Side-chain substitutions in a nanobody modelled against a Chamaesiphon HPt domain

A glutamate on a short loop, met by arginine and tyrosine side chains of the binder, is the most distinctive residue of this site on an HPt domain-containing protein from Chamaesiphon. Nothing here is measured: all structures and effects are predicted.

Target sequence: MNDLIDIDWEQLHQVSEDDPEFELELLNMLAEDVKVHITDLRQAVIDRDVVAIAHEAHYIKGASANVGIVSITALAKQIEQLAKEQPTANTAPLVEQMEIDLGRLETYLASKN

Starting nanobody sequence: EVQLVESGGGLVQPGRSLTLSCAASGFIDSIKRIGWYRQAPGKQRELVAAIGGKSIRYADSVKGRFTISRDNAKNSIYLQMNSLRPEDTALYYCAALLIIPPERYWGQGTQVTVSS

This is the structural model for those sequences.
């Protein structure tokens, strides 16, 4: 399986203060919270609500960066930047990739239970 | 946006017990880990005990003597400190970790002094 989620382990260890049980809890908490916000982000894209797109992307970027989820952070940053600089850009493919990456994270977490 | 207020510090004799309390207010639903840190004069701040969801962590120096607990109805955590030793003397801080926003919040601290 070559589609592992890219985790910044140094960041995750720093935030968790090197507590492996808490690291798993953080990742589970992030996945649950980000799922809600990705749903809102997708709806904002459908509605072409650029302010809501930037808001949701900014939130997802901050949450995922703090625990070290590299791919979701990068996608959220791109979406936020496009919403601010090119408000007519189609961000739906980036949201779709973010949903895929969340699914990979959820699969990884299920394997650790 | 999270406020933490410690209480329960004081002067106690070696071998005695003390309970610290930390009341949280503000955006407390966003707290992912909350716990106790301490800083003795001339030393770096160290983790004493923390609760993150279901996980509980203790510093090795306090295992078996200290117990952290949470009362969600009162938005509070407690540190029961038994068999206190002079080396437990420190300023004890409550701290909360949030991911959203990605910040750590600190209380003002409560002094614990263990001395004959």
């Amino acid at each position: 399986m070559n589609d592992l989620i890219d985790i910044d382990w140094e960041q995750l260890h720093q935030v968790s203060e090197d507590d492996p049980e808490f690291e798993l809890e953080l990742l589970n908490m992030l996945a649950e919270d980000v799922k809600v916000h990705i749903t809102d982000l997708r709806q904002a894209v459908i509605d072409r609500d650029v302010v809501a797109i930037a808001h949701e992307a900014h939130y997802i970027k901050g949450a995922s960066a703090n625990v070290g989820i590299v791919s979701i952070t990068a996608l959220a940053k791109q979406i936020e930047q496009l919403a601010k600089e090119q408000p007519t850009a189609n961000t739906a493919p980036l949201v779709e990739q973010m949903e895929i990456d969340l699914g990979r994270l959820e699969t990884y977490l299920a394997s650790k239970n | 946006e999270v406020q933490l207020v410690e209480s329960g510090g004081g002067l106690v004799q070696p071998g005695r017990s003390l309970t610290l309390s930390c009341a949280a207010s503000g955006f407390i639903d966003s707290i992912k880990r909350i716990g106790w840190y301490r800083q003795a004069p001339g030393k770096q701040r160290e983790l004493v005990a923390a609760i993150g969801g279901k996980s509980i962590r203790y510093a090795d120096s306090v295992k078996g003597r200290f117990t952290i607990s949470r009362d969600n109805a009162k938005n509070s955590i407690y540190l029961q400190m038994n068999s206190l030793r002079p080396e437990d003397t420190a300023l004890y801080y409550c701290a909360a970790l949030l991911i959203i926003p990605p910040e750590r919040y600190w209380g003002q601290g409560t002094q614990v002094t263990v001395s004959s």

Numbering runs sequentially along each chain and follows no antibody scheme. The loop glutamate is target Glu17, which initially forms salt bridges with binder Arg33 and Arg104 and a hydrogen bond with framework Tyr37. The binder's CDR2 loop lies along the acidic target residues Asp19, Glu21 and Glu25, while CDR3 covers a more hydrophobic helical surface. Each mutant is made from, and compared with, the best design so far, called the incumbent.

The Gly52Arg and Gly53Lys mutant should, by prediction, bind the target less tightly than the starting design. Both CDR2 glycines only graze the target, Gly52 at Phe22 and Glu25, and Gly53 at Glu25 and Met29. The mutant cannot be placed reliably, and crowding by either long side chain is a possible cause.

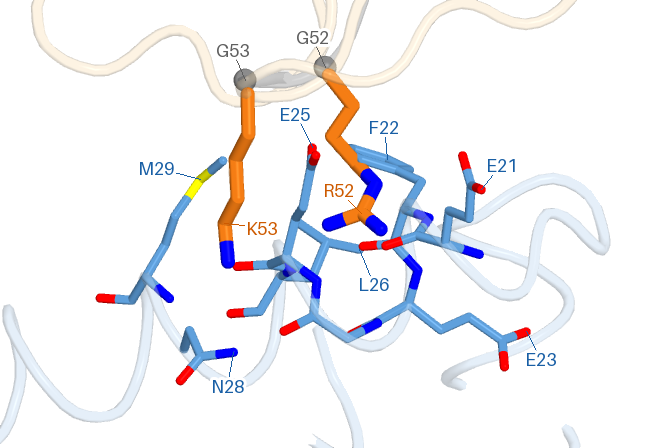
Gly52Arg and Gly53Lys laid onto the incumbent's pose, with old side chains gray, new ones orange and target residues, including Phe22, Glu25 and Met29, blue. Only one of the repeated predictions is pictured each time, with dashes for its possible hydrogen bonds; some don't hold up in repeat predictions, and the text doesn't count them.

Judged against the incumbent, the Gly52Tyr and Ile100Tyr mutant has a looser predicted hold. In CDR3, Ile100 rests against target Tyr59 and Ala63. With both aromatic rings added, no dependable binding geometry emerges, and the effects of the two cannot be separated.

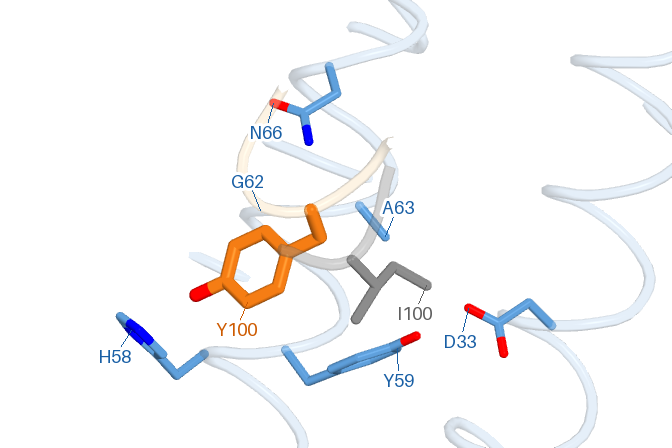
Ile100Tyr with target Tyr59, Gly62, Ala63 and Asn66.

Given Pro102Lys, the model expects improved binding. The CDR3 proline touches only target Asn66, whereas lysine keeps that contact and extends to Val15. Its long, flexible side chain probably covers surface that the proline ring cannot reach. Lys102 is carried forward.

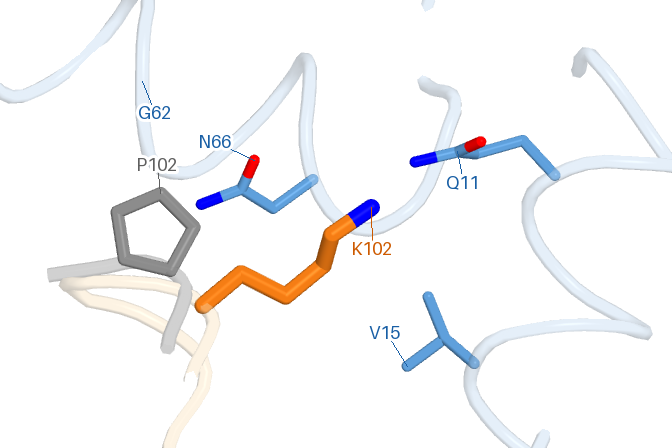
Pro102Lys with target Gln11, Val15 and Asn66.

The Arg57Glu mutant is predicted to bind far less tightly than the incumbent. Arg57 in CDR2 hydrogen-bonds to the backbone of target Glu17 and lies against Asp19. Glutamate cannot donate that bond and would bring negative charge to an acidic loop, which plausibly explains why the mutant finds no settled position.

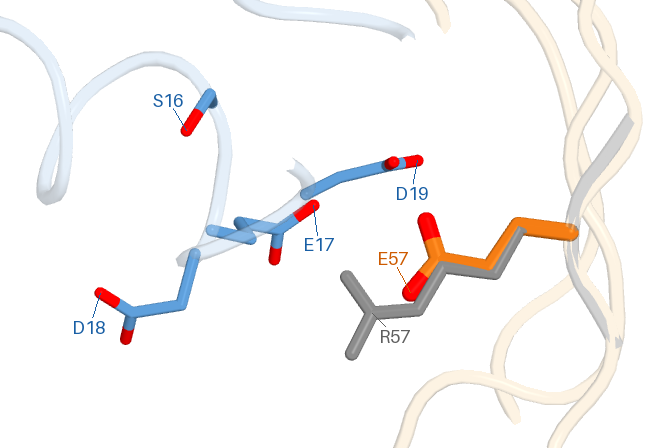
Arg57Glu laid onto the incumbent's pose beside target Glu17, Asp18 and Asp19.

Relative to the incumbent, the Gly52Tyr mutant's computed hold is far looser. Gly52 only brushes target Glu25, yet tyrosine here is enough to leave the complex without a reliable structure. The glycine probably matters for its small size or backbone freedom.

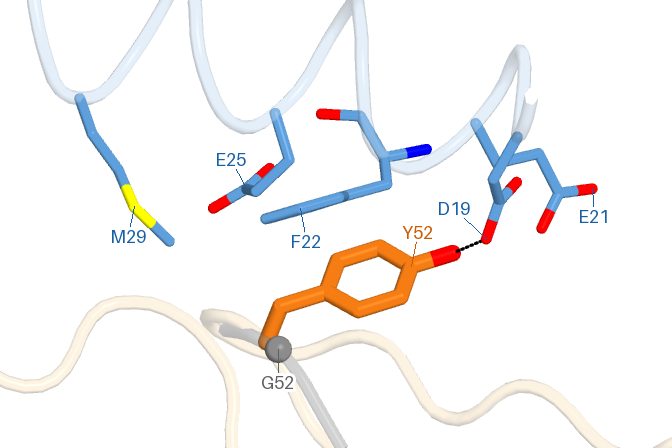
Gly52Tyr with target Glu21, Phe22 and Glu25.

With Lys54Ser and Lys102Pro, expected binding is greatly diminished. Lys54 in CDR2 makes a backbone hydrogen bond to target Glu25, and Lys102 touches Val15 and Asn66. The mutant's own contacts are uncertain. Restoring proline undoes the earlier gain, but the starting design has a defined interface with that proline, so losing the positive charge at position 54 may also contribute.

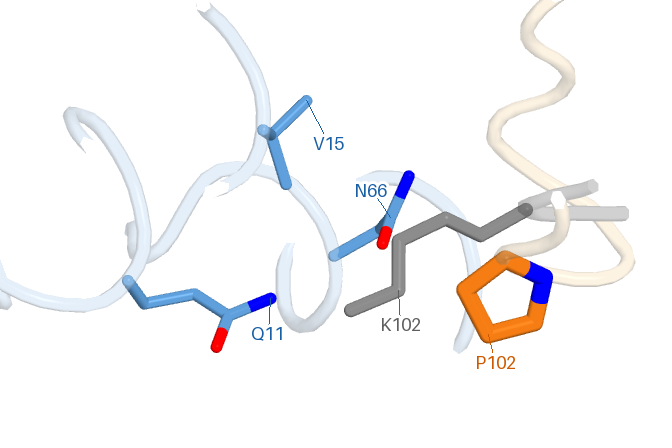
Lys102Pro with target Gln11, Val15 and Asn66.

The Arg33Glu and Arg57Ser mutant should bind far less tightly than the incumbent, according to the model. Arg33 in CDR1 forms a salt bridge with target Asp19, bonds to the Ser16 backbone and leans on Phe22. No trustworthy arrangement is found for the mutant, plausibly because the acidic loop loses both arginines and faces a new carboxylate.

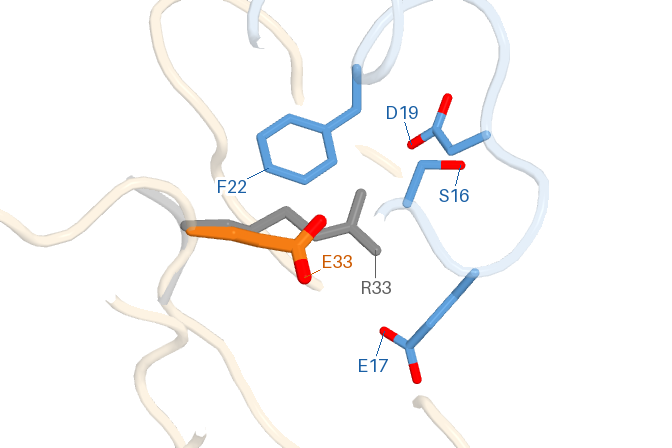
Arg33Glu laid onto the incumbent's pose near target Ser16, Glu17, Asp19 and Phe22.

Set against the incumbent, the Ile100Thr mutant's predicted hold is about the same. Threonine keeps the contact with target Tyr59 and gives up Ala63, suggesting that this position tolerates a smaller, more polar residue. The incumbent retains Ile100.

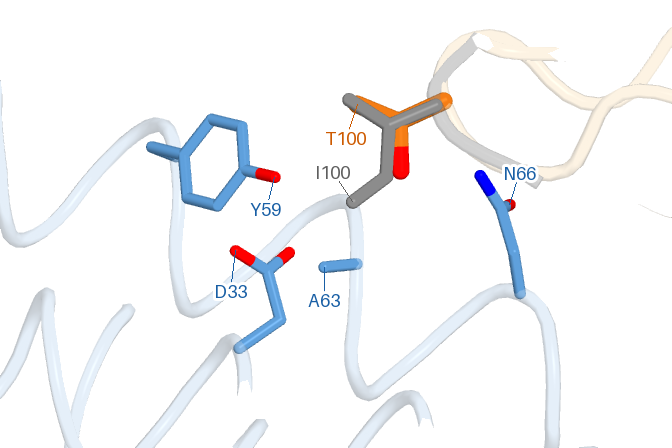
Ile100Thr with target Tyr59, Ala63 and Asn66.

Given Lys54Arg and Arg57Tyr, the model expects much weaker binding. The mutant cannot be positioned with confidence. Position 54 keeps its charge and could in principle keep its backbone bond to target Glu25, whereas tyrosine removes the positive charge beside Asp19. That loss is a plausible cause, although neither substitution is tested alone.

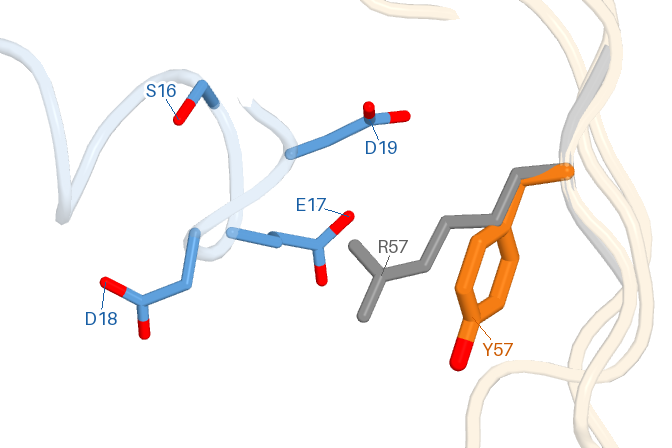
Arg57Tyr laid onto the incumbent's pose beside target Glu17, Asp18 and Asp19.

The Arg33Glu and Ser55Tyr mutant is expected to bind far less tightly than the incumbent. Ser55 in CDR2 sits against target Glu21 and hydrogen-bonds to Glu25 through both backbone and side chain. The new contacts are unresolved, but a bulky ring could disrupt those bonds, and Glu33 could repel target Asp19.

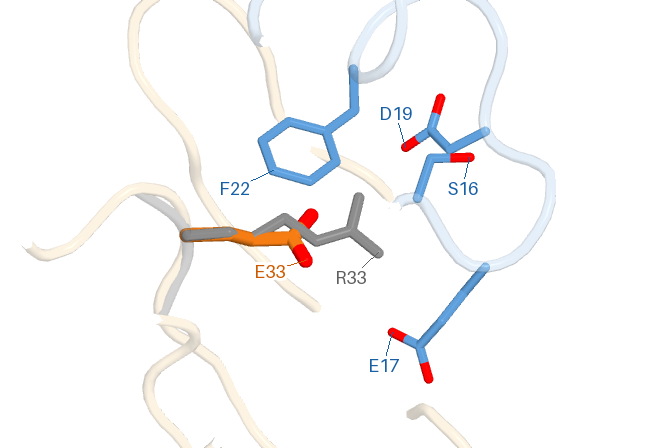
Arg33Glu superposed on the incumbent's pose, with target Ser16, Glu17, Asp19 and Phe22.

Judged against the incumbent, the Ser55Thr and Ile100Met mutant has a firmer modelled hold. Threonine preserves serine's contacts and also packs against target Glu25, presumably through its extra methyl group. Methionine keeps target Tyr59 and Ala63 and adds Gly62, where the lack of a side chain may leave room for it. Either or both could supply the gain, and both are carried forward.

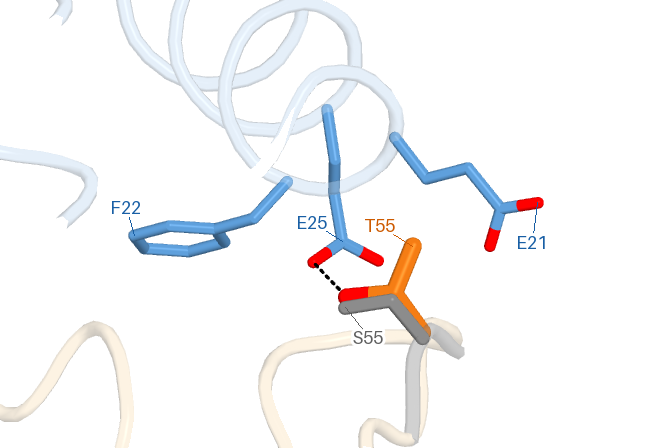
Ser55Thr with target Glu21, Phe22 and Glu25.

With Lys32Met and Lys54His, predicted binding is diminished. Lys32 in CDR1 lies across target Leu26 and Met29, while methionine reaches only Met29. His54 retains the backbone bond to target Glu25, but neighbouring Gly53 loses its own backbone bond to that residue. These losses, or the reduced positive charge, may account for the decline.

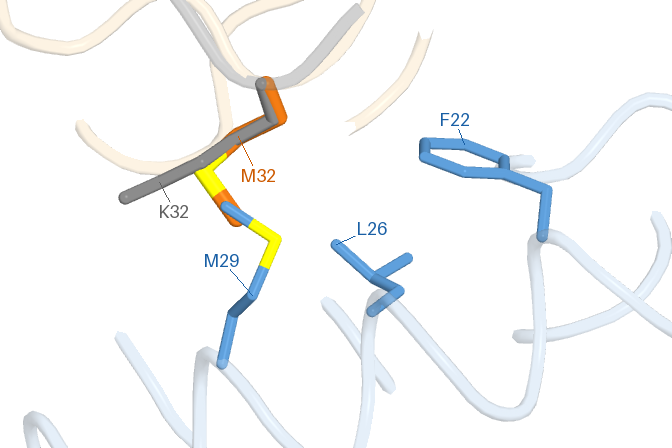
Lys32Met with target Phe22, Leu26 and Met29.

The Lys32Val mutant should, in the model, bind about as well as the incumbent. Valine touches target Leu26 and Met29 just as lysine does, which suggests that nonpolar contact matters more here than charge. The incumbent is unchanged.

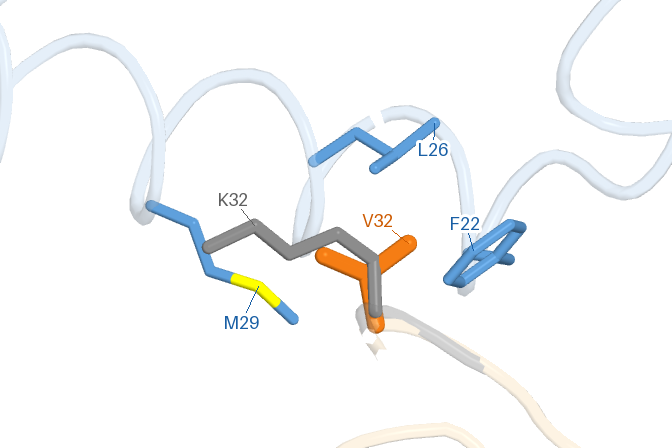
Lys32Val with target Phe22, Leu26 and Met29.

Compared with the incumbent, the Lys32Val and Gly53Arg mutant has a firmer predicted hold. Val32 again covers target Leu26 and Met29. Arg53 keeps glycine's backbone bond to target Glu25, lies along Met29 and forms a salt bridge with target Glu32. Because Lys32Val alone changes little, the gain is attributable to arginine, and the earlier loss with Gly52Arg and Gly53Lys more likely arises at position 52. Val32 and Arg53 are both kept.

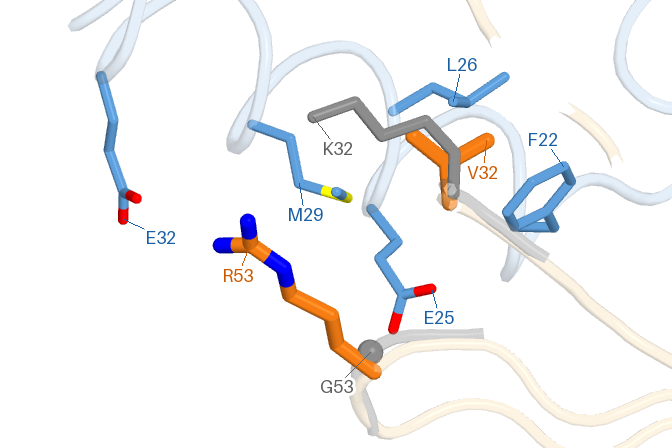
Lys32Val and Gly53Arg with target Glu25, Leu26, Met29 and Glu32.

Given Val32Tyr and Arg57Ala, the model expects sharply reduced binding. Alanine cannot reproduce arginine's contacts with target Glu17 and Asp19, and tyrosine may be too large for valine's place against Leu26 and Met29. Without a credible structure for the mutant, both explanations remain inferences.

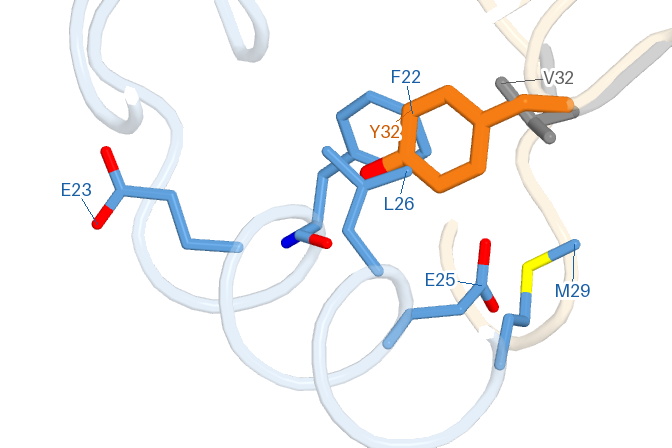
Val32Tyr laid onto the incumbent's pose near target Phe22, Leu26 and Met29.

The Thr55Trp and Arg57Asp mutant is computed to bind far less tightly than the incumbent. Its placement is also uncertain. Tryptophan lacks the hydroxyl that bonds to target Glu25, and aspartate would set a negative charge beside Asp19, so both substitutions may be costly.

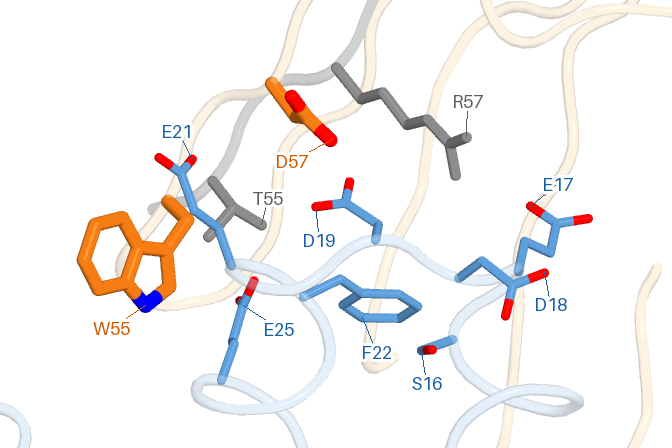
Thr55Trp and Arg57Asp with target Glu17, Asp19, Glu21 and Glu25.

The best design overall carries Lys32Val, Gly53Arg, Ser55Thr, Ile100Met and Pro102Lys. Its predicted binding is far better than that of the starting design, and its interface is modelled with confidence. In this complex, Lys102 hydrogen-bonds to target Gln11 and rests against Asn66.

Final nanobody sequence: EVQLVESGGGLVQPGRSLTLSCAASGFIDSIVRIGWYRQAPGKQRELVAAIGRKTIRYADSVKGRFTISRDNAKNSIYLQMNSLRPEDTALYYCAALLIMPKERYWGQGTQVTVSS

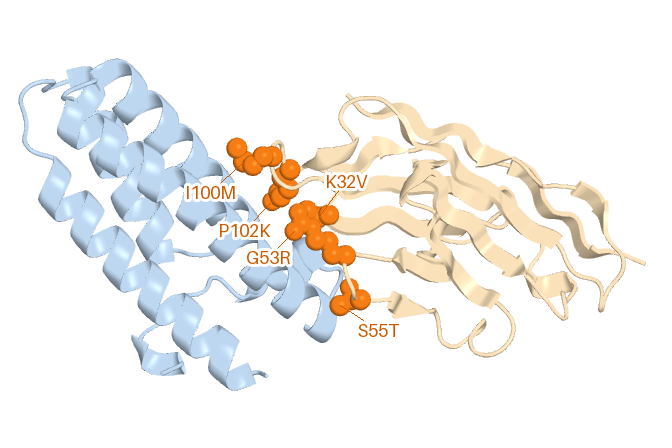
The whole final complex, with the target pale blue, the binder pale orange and side chains that differ from the start as orange spheres.

The predictions favor a binder that meets the target's acidic loop with positive charge and hydrogen-bond donors: Arg33, Arg57, Arg104 and Tyr37. Along the adjoining helix, they favor backbone bonds from binder positions 53 to 55 to target Glu25, with a small hydroxyl residue at 55 and an arginine at 53 that reaches target Glu32. Nonpolar side chains suit the remaining surface, with binder Val32, Leu97 and Ile99 covering target Phe22, Leu26, Met29 and Val67, and binder Met100 lying against Tyr59, Gly62 and Ala63. Lysine is preferred to proline at binder position 102.

The changes most clearly disfavored in the binder are bulk at Gly52 and negative charge at position 57, and every mutant lacking Arg57 fares far worse. Glutamate at 33, aromatic rings at 55 and replacements for Lys54 also warrant caution, although they appear only alongside other substitutions.